# Reviewing antibody Fv variants against FlbD

The target is FlbD, a flagellar protein from Bacillales.

Target sequence: MITLTNFKGDTFTLNAMYIEKVESLPDTTITLVNGKKYFVKETEKEVSKLSQRFYEKIGMLPWHQQVGEESGK

Starting antibody Fv: VH: QITLKESGPTLVKPTQTLTLTCTVSGFSLTDYRVHWIRQPPGKALEWLGVIYAIGTKAYNAAFMSRLTITKDNSKNQVVLTMNNMDPVDTATYYCAREDHKSGTSDYWGQGTLVTVSS VL: DIQMTQSPSSLSASVGDRVTITCKASQDIIDTLAWYQQKPGKAPKLLIYDASNRATGVPDRFSGSGYGTDFTFTISSLQPEDIATYFCQQTYSYRRTFGQGTKLEIK

Folding the sequences together gives this model.
Amino acid sequence: MITLTNFKGDTFTLNAMYIEKVESLPDTTITLVNGKKYFVKETEKEVSKLSQRFYEKIGMLPWHQQVGEESGK
Amino acid sequence: QITLKESGPTLVKPTQTLTLTCTVSGFSLTDYRVHWIRQPPGKALEWLGVIYAIGTKAYNAAFMSRLTITKDNSKNQVVLTMNNMDPVDTATYYCAREDHKSGTSDYWGQGTLVTVSS
Amino acid sequence: DIQMTQSPSSLSASVGDRVTITCKASQDIIDTLAWYQQKPGKAPKLLIYDASNRATGVPDRFSGSGYGTDFTFTISSLQPEDIATYFCQQTYSYRRTFGQGTKLEIK
Repeated sequence: MITLTNFKGDTFTLNAMYIEKVESLPDTTITLVNGKKYFVKETEKEVSKLSQRFYEKIGMLPWHQQVGEESGK
Repeated sequence: QITLKESGPTLVKPTQTLTLTCTVSGFSLTDYRVHWIRQPPGKALEWLGVIYAIGTKAYNAAFMSRLTITKDNSKNQVVLTMNNMDPVDTATYYCAREDHKSGTSDYWGQGTLVTVSS
Repeated sequence: DIQMTQSPSSLSASVGDRVTITCKASQDIIDTLAWYQQKPGKAPKLLIYDASNRATGVPDRFSGSGYGTDFTFTISSLQPEDIATYFCQQTYSYRRTFGQGTKLEIK
């Protein structure tokens, strides 16, 4: 889950696995695979980086494998 | 040509309200975010807040209680209002455009020095 | 908010010297760091974004590097016109924060 801020200033959490598209113009818009849209204060770059970190933590993106280390965090 | 220009009073008394206007040209406020940043003489840059293309705002927490940013898209104006000015608020005030690619401030106004003194 | 700690506060170097300035973030900001040059009486000018990308028209003697919390800005061969104050800025959060600045002088 990633934490984002809507245009009212409220924080919410989003499952980054369902993001289809992030557009930056004129302001950041997140489109989910089901077509639902979220408007957020975070930049496209911040959303992209948060999503990348989420995918790395759950093993969906290449992360340098560390033999013998545990990811119990 | 992309320009931003700050205008307003250069001298304000303590407790008074500061109002600054940023007039922009060469881009639309419906397409770009505009930030306000200030710099006390000889000191660091301090981010005050941003107004989004859609008109929502975000502020530096230290200033939220006395800071308001508004805009008029048709007049190409972004307005900063800061209540209860104090001598420590003496600074050069800048407005700046946020670049779409970098997310950084690519065009800045020349700045306006606001002195807060009795 | 994300605090940016810049080092050193001031620096004196000779023309042709390699100059290095560092910036440390109080939390992981990945590569979302910018460097600005500010000459006396002028607005800041963007030099570097996303830690290592030069802005358009910026000479190649200016470079940046870093990831996570530790970032470095380098002038490979100092020129007389590089006298300025240099600032880092994190752009990870929409709540921007700046380093305190480094005043660069020529000996």

The site combines target loop residues F7, S24 to D27 and K41 to T43 with strand residue T5 and a charged helical face carrying K45, E46 and K49. HC and LC mark the binder's heavy and light chains, each numbered sequentially rather than by an antibody scheme.

All structures and binding outcomes here are computed, and none is measured experimentally. Each step edits the baseline, the best-ranked design so far.

## Step 1: HC A58D, LC Y92F, LC Y94P

LC Y94P replaces a ring lying against target K41 and E42. HC A58D and LC Y92F change residues that only graze target K41 and E46, respectively. On assessment, the binder is predicted to underperform the baseline, which stays. No reliable pose emerges to separate the three effects.

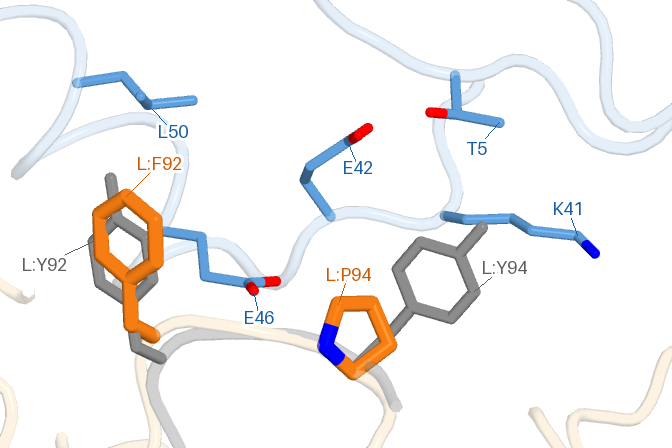
LC Y94P and Y92F near target K41, E42 and E46, with old side chains gray, new ones orange and target residues blue. Dashes in these pictures mark polar contacts in a single prediction; the text counts only contacts that most of the models share.

## Step 2: HC T30F, LC D31E, LC Y94E

LC Y94E puts an acid in place of the ring against target K41 and E42. HC T30F alters a marginal contact with target P26, and LC D31E a residue without a steady partner. According to the model, the edits likely diminish binding greatly, and they are dropped. The pose is uncertain, but repulsion from target E42 may contribute.

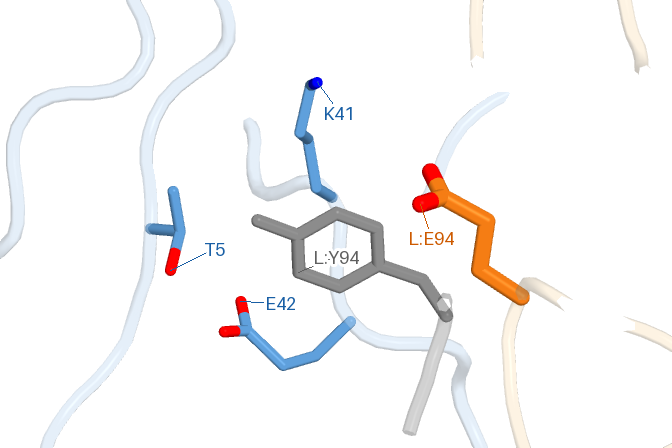
LC Y94E beside target T5, K41 and E42.

## Step 3: HC K101W, LC Y92K

HC K101W changes a residue with no stable contact, and LC Y92K one that brushes target E46. The variant's affinity is estimated to be lower than that of the baseline, which stands. A lysine might be expected to suit that glutamate, but there is no dependable pose to show a pairing or explain the loss.

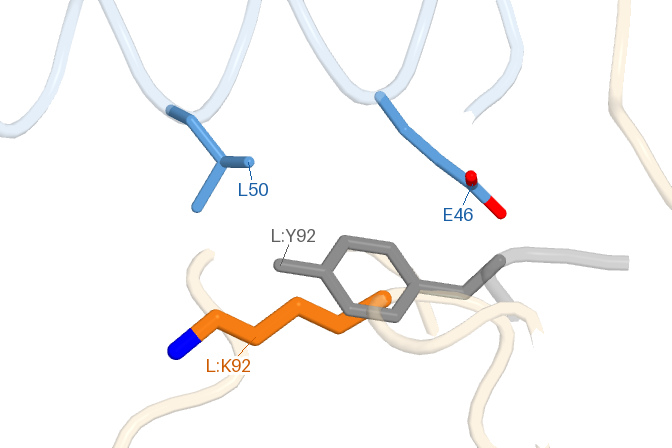
LC Y92K beside target E46 and L50.

## Step 4: HC I54V, LC I30L, LC Y94L

Under evaluation are HC I54V, at contacts with target F7 and D27; LC I30L, against target K49; and LC Y94L, against target K41 and E42. The result is a far looser predicted binder than the baseline and is set aside. Its placement is unresolved, though leucine may be a poor substitute for the flat tyrosine ring.

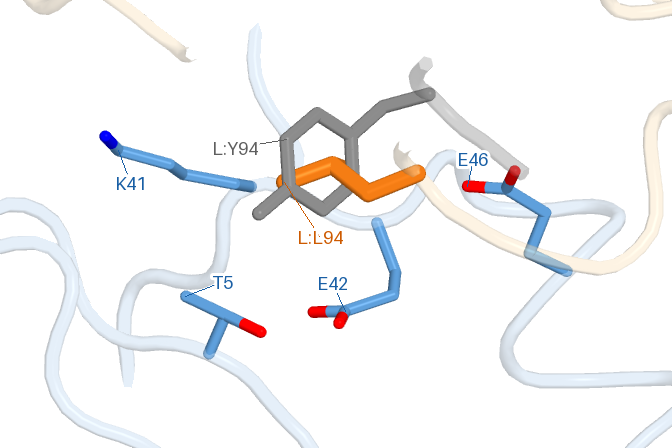
LC Y94L near target K41, E42 and E46.

## Step 5: HC T56Y, HC K57S

HC T56Y replaces a threonine that touches target F7 and hydrogen-bonds to its backbone. HC K57S shortens a residue whose backbone bonds to target K41. Once assessed, the binder outperforms the baseline in the prediction, and both edits carry forward.

HC Y56 meets target F7 without the hydrogen bond, while HC S57 keeps its backbone bond. HC Y52 gains contact with target F7 and HC A58 with target K41, though HC R33 loses its bond to target S24. Removing a positive charge beside target K41 plausibly helps, but neither edit is tested alone.

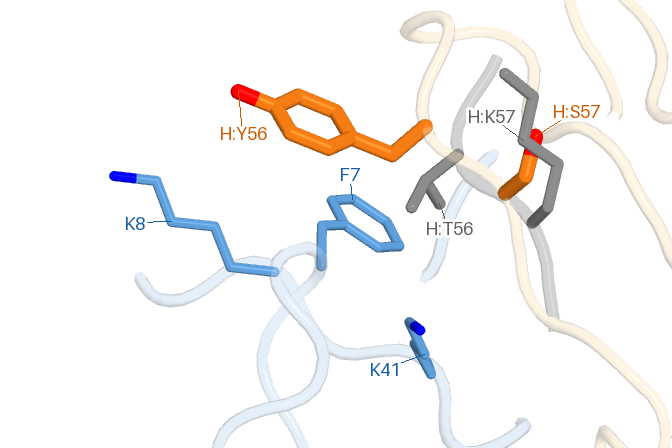
HC T56Y and K57S with target F7, K8 and K41.

## Step 6: HC Y56F, HC S57I, LC Y94L

HC Y56F alters the ring on target F7, HC S57I the residue bonded to target K41, and LC Y94L the ring on target K41 and E42. The model indicates that these edits likely weaken binding sharply, so none is kept. No pose is trustworthy, but LC Y94L recurs from step 4 and is a reasonable suspect.

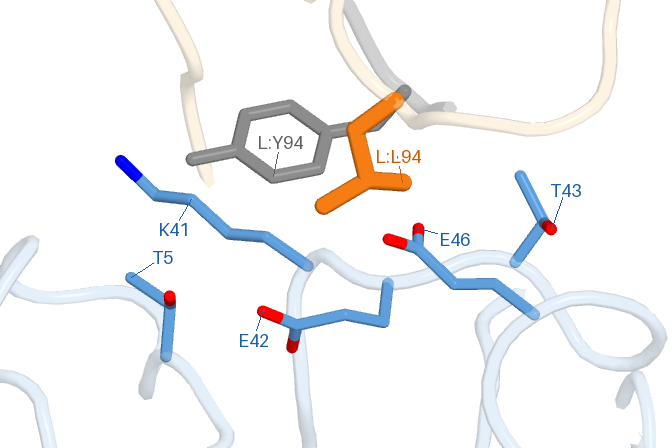
LC Y94L, laid onto the earlier design's pose, near target K41, E42 and T43.

## Step 7: HC Y52L, LC T32D

HC Y52L removes a tyrosine that contacts target F7, D27 and K41 and hydrogen-bonds to that lysine's backbone. LC T32D changes a neighbor of target K45. Estimated affinity is far below that of the baseline, which remains. No clear pose results, but leucine has neither the reach nor the hydroxyl of tyrosine, which may account for the drop.

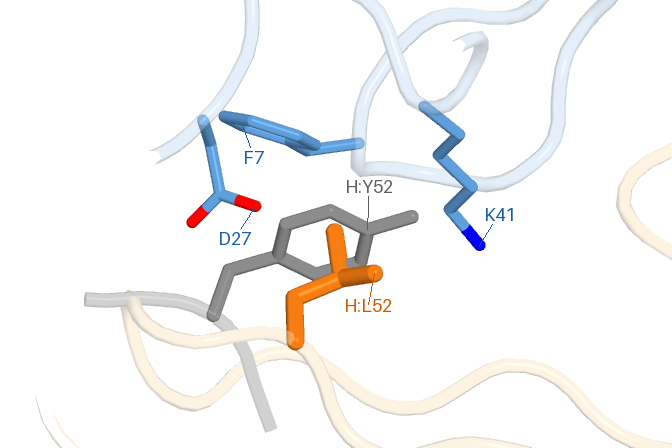
HC Y52L among target F7, D27 and K41.

## Step 8: HC Y56L, LC Y92F

This step evaluates HC Y56L, against target F7, with LC Y92F. In this baseline, LC Y92 rests on target E46 and K49 and bonds through its backbone to target T43. The resulting binder is modelled as looser than the baseline and is discarded. With the pose unsettled, contacts offer no explanation.

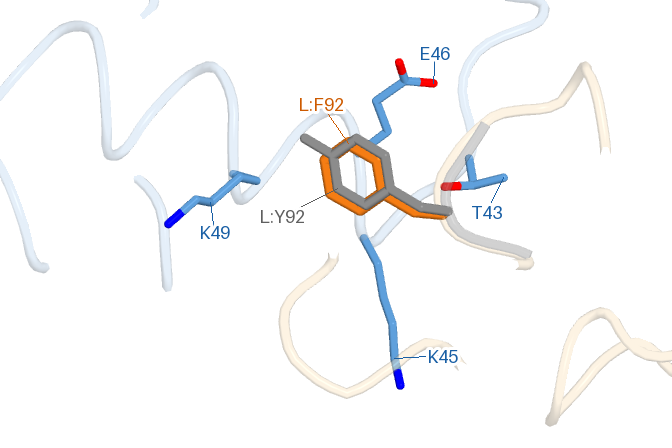
LC Y92F with target T43, K45, E46 and K49.

## Step 9: HC H100K, LC I30D, LC T91V

HC H100K changes a contact with target P26, LC I30D one with target K45 and K49, and LC T91V a faint one with target T43. The assessed binder is expected to underperform the baseline, which holds. It cannot be placed reliably. Possibly the lysines' hydrocarbon stems suit isoleucine better than a short acid.

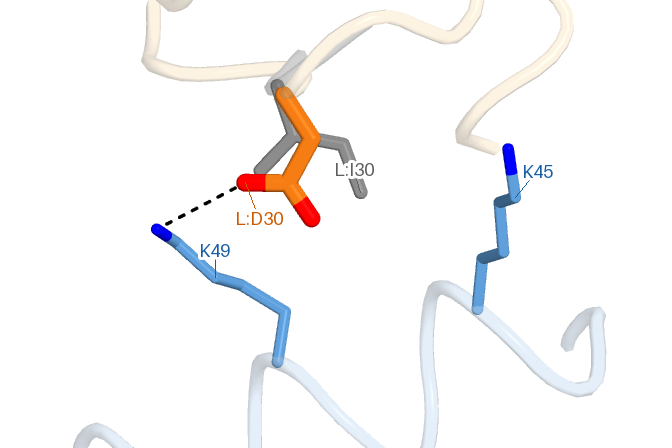
LC I30D beside target K45 and K49.

## Step 10: HC T30V, HC Y56M

HC T30V changes a residue that skims target P26, and HC Y56M replaces the ring on target F7. From what the model says, the pair likely has no real effect on binding, and the baseline stays. Both new residues keep the old contacts, suggesting that target F7 does not require an aromatic partner here.

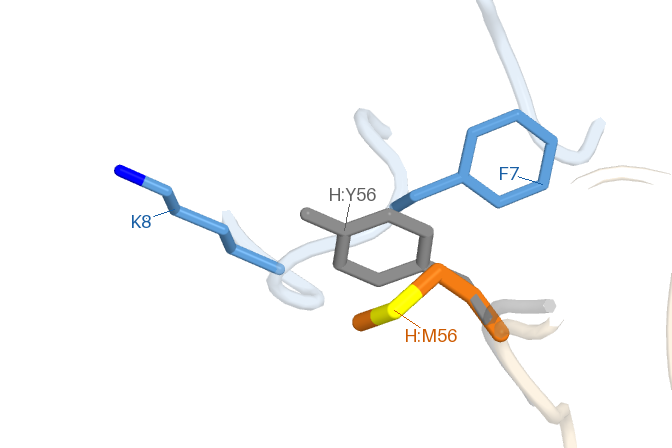
HC Y56M beside target F7 and K8.

## Step 11: HC I54L, HC S57T, LC Y92F

HC I54L, HC S57T and LC Y92F change residues whose backbones bond to target D27, K41 and T43, respectively. The isoleucine also touches target F7, and the tyrosine target E46 and K49. Affinity is estimated to be close to that of the baseline, which is retained.

All these bonds survive. HC L54 adds packing with target D27 and F39, and LC F92 with target K45, while HC A58 draws away from target K41. Backbone bonding probably helps these positions tolerate similar side chains.

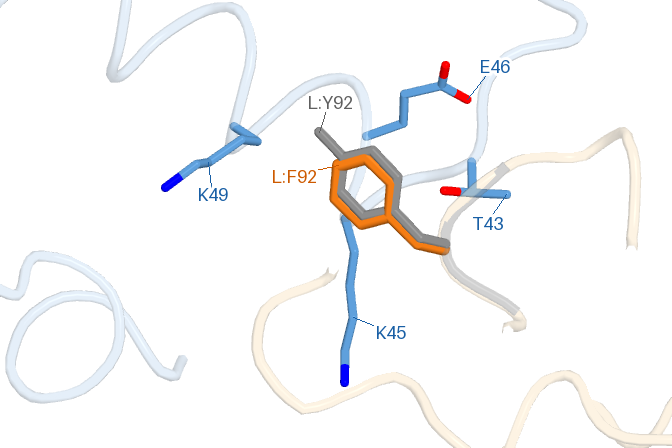
LC Y92F near target T43, K45, E46 and K49, with the old binder laid onto the new pose.

## Step 12: HC Y56T, LC T32A, LC T91V

The edits evaluated are HC Y56T, against target F7; LC T32A, against target K45; and LC T91V, at the fringe of target T43. The result is a tighter predicted binder than the baseline and replaces it.

HC T56 regains its hydrogen bond to the target F7 backbone, while LC A32 and V91 only graze their neighbors. The restored bond may help, though the LC edits could contribute too.

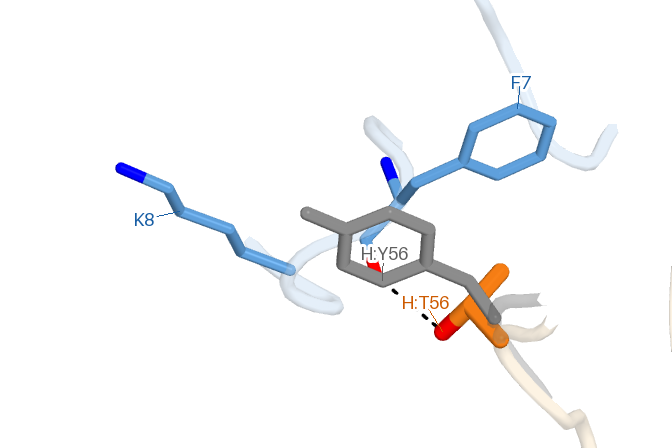
HC Y56T beside target F7 and K8.

## Step 13: HC Y52L, HC T56Y, LC V91D

HC Y52L replaces the ring spanning target F7, D27 and K41, and HC T56Y the threonine bonded to target F7. LC V91D changes a slight contact with target T43. On assessment, the binder is predicted to fall short of the baseline, which stays.

HC L52 retains only target F7, HC Y56 meets target F7 and K8, and LC D91 remains peripheral. Lost hydrogen bonds to the target F7 and K41 backbones may outweigh a new contact between HC H100 and target P26.

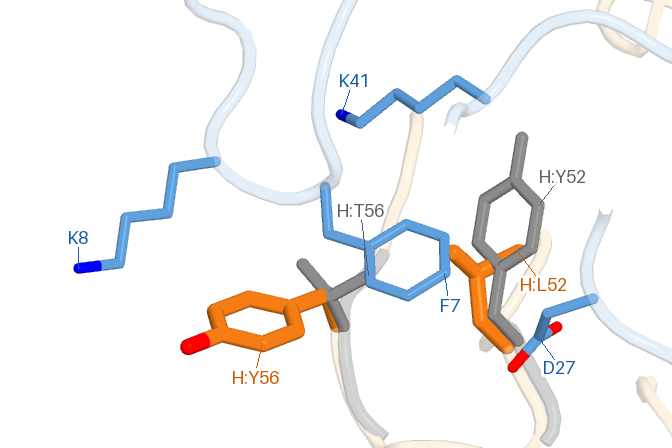
HC Y52L and T56Y with target F7, K8, D27 and K41.

## Step 14: HC A53S, HC T56F, LC Y94P

HC A53S changes a contact with target P26 and D27, HC T56F the threonine on target F7, and LC Y94P the ring on target K41. By the model's account, the edits likely diminish binding greatly, and they are dropped.

HC S53 adds a hydrogen bond to target D27, HC F56 touches target F7 without one, and LC P94 meets target E42 instead of K41. The added bond apparently cannot offset the other changes.

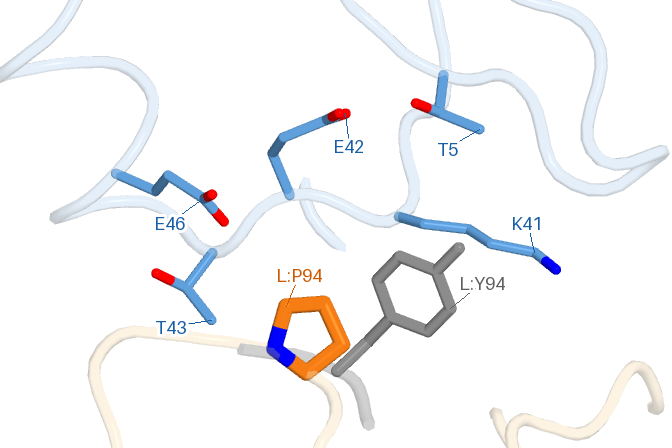
LC Y94P near target K41, E42 and T43.

## Step 15: HC D31L, HC I54A, LC Y92F

HC D31L removes an acid at the edge of target P26, and HC I54A trims a residue contacting target F7 and D27. LC Y92F takes the hydroxyl off the ring on target E46 and K49. The variant's estimated affinity is far higher than the baseline's, and all three edits carry forward.

HC L31 stays marginal, and HC A54 keeps the isoleucine's contacts. LC F92 adds target K45, and LC Y94 regains target E42. LC F92 makes the same addition in step 11 without net benefit, so the HC edits may matter, perhaps by easing crowding or reducing negative charge near target D27.

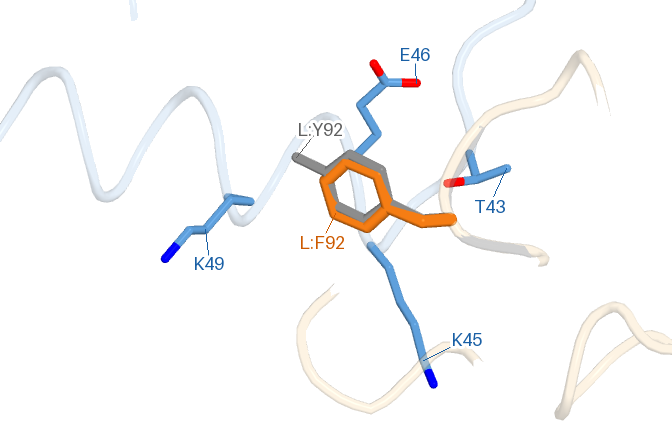
LC Y92F with target T43, K45, E46 and K49.

## Step 16: HC T56M, HC A58R

Under evaluation are HC T56M, at the hydrogen bond to target F7, and HC A58R, at a glancing contact with target K41. The resulting binder is computed to be much looser than the baseline and is not kept.

HC M56 touches target F7 without the bond. HC R58 presses against target K41, and HC S57 loses its bond to that lysine. LC D28 and A32 gain packing on the helix, while LC I30 loses target K49 and LC Y94 loses target E42. A bulky cation beside target K41 may shift the whole interface.

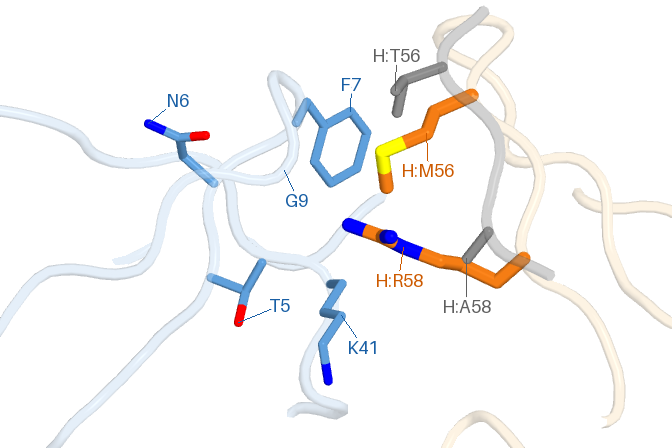
HC T56M and A58R near target T5, F7 and K41.

## Step 17: LC I30R, LC D31Y, LC Y94H

LC I30R replaces the isoleucine on target K45 and K49, LC D31Y an acid now paired with target K45, and LC Y94H the ring on target K41 and E42. When assessed, the binder trails the baseline by a wide predicted margin, so the baseline holds.

LC R30 hardly reaches the target. LC Y31 and A32 touch target K45, but its salt bridges with LC D31 and D50 are gone. LC H94 keeps the ring contacts and, like LC S93, bonds to target E46. Poorer charge matching at the helix probably outweighs those additions.

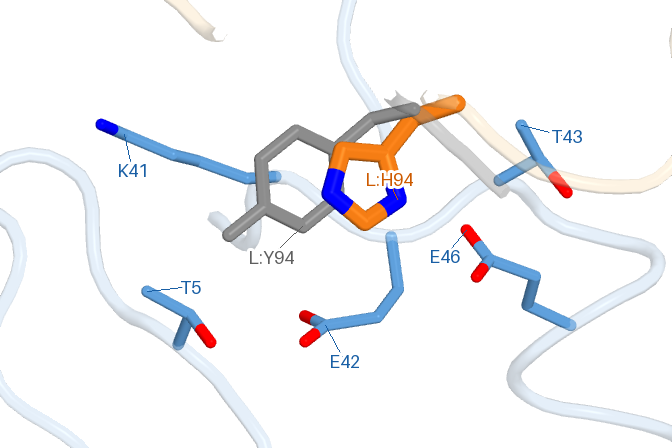
LC Y94H near target K41, E42 and E46.

## Step 18: HC Y52L, HC A58D, LC Y94P

HC Y52L removes the tyrosine spanning target F7, D27 and K41. HC A58D changes a light contact with target K41, and LC Y94P the ring on target K41 and E42. The model suggests that the edits likely reduce binding severely, and they are discarded.

HC L52 loses both packing and hydrogen bonding with target K41, HC D58 forms no salt bridge, and HC H100 leaves target L25. LC P94 keeps its neighbors, and LC D28 gains contacts with target K49. A poorer hold on target K41 is a plausible cause.

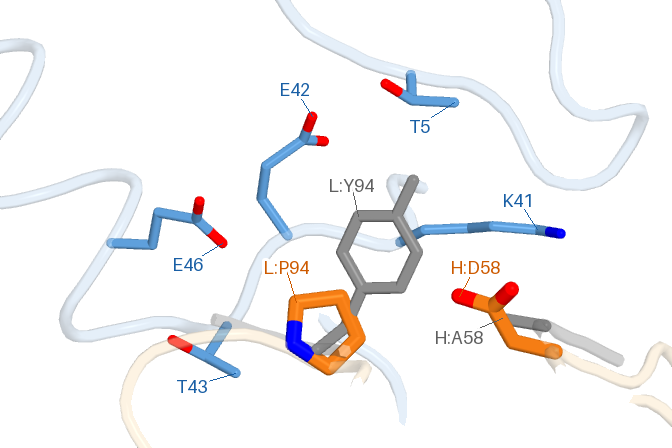
LC Y94P and HC A58D near target K41, E42 and T43.

## The resulting design and what FlbD wants

The step 15 variant is the best overall, with predicted binding far better than the start. It carries HC D31L, I54A and K57S with LC T32A, T91V and Y92F, and its interface is modelled with confidence.

Final sequence: VH: QITLKESGPTLVKPTQTLTLTCTVSGFSLTLYRVHWIRQPPGKALEWLGVIYAAGTSAYNAAFMSRLTITKDNSKNQVVLTMNNMDPVDTATYYCAREDHKSGTSDYWGQGTLVTVSS VL: DIQMTQSPSSLSASVGDRVTITCKASQDIIDALAWYQQKPGKAPKLLIYDASNRATGVPDRFSGSGYGTDFTFTISSLQPEDIATYFCQQVFSYRRTFGQGTKLEIK

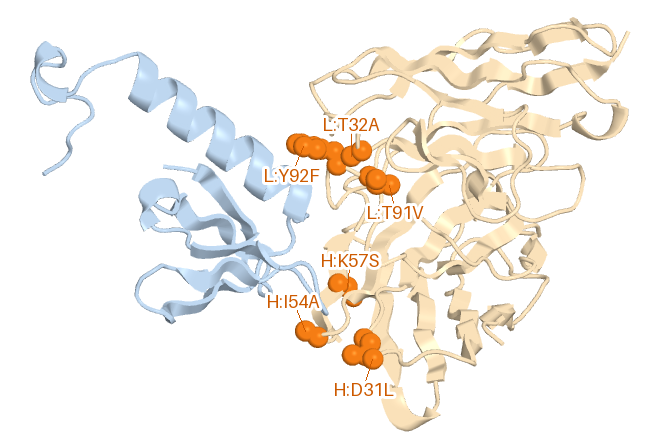
The final complex, with the target pale blue, the binder pale orange and side chains that differ from the start as orange spheres.

Because every step combines edits, preferences at single positions are inferences. The predictions favor tyrosines at HC 52 and LC 94, both against target K41, and every variant replacing either ranks lower. Around target F7 and D27, they favor alanines at HC 53 and 54, which bond through their backbones, and a hydrogen-bonding threonine at HC 56, although tyrosine and methionine are accommodated there in some combinations. A small neutral residue suits HC 57. HC R33, never varied, supplies a salt bridge to target D27, and HC H100 covers target L25.

Along the target helix, the predictions favor nonpolar LC I30 and F92 against K45 and K49, with the acids LC D28, D31 and D50 pairing with those lysines. They disfavor combinations that put either charge at HC 58 or LC 30, break the salt bridges to target K45, or give up either central tyrosine, even when new contacts appear elsewhere.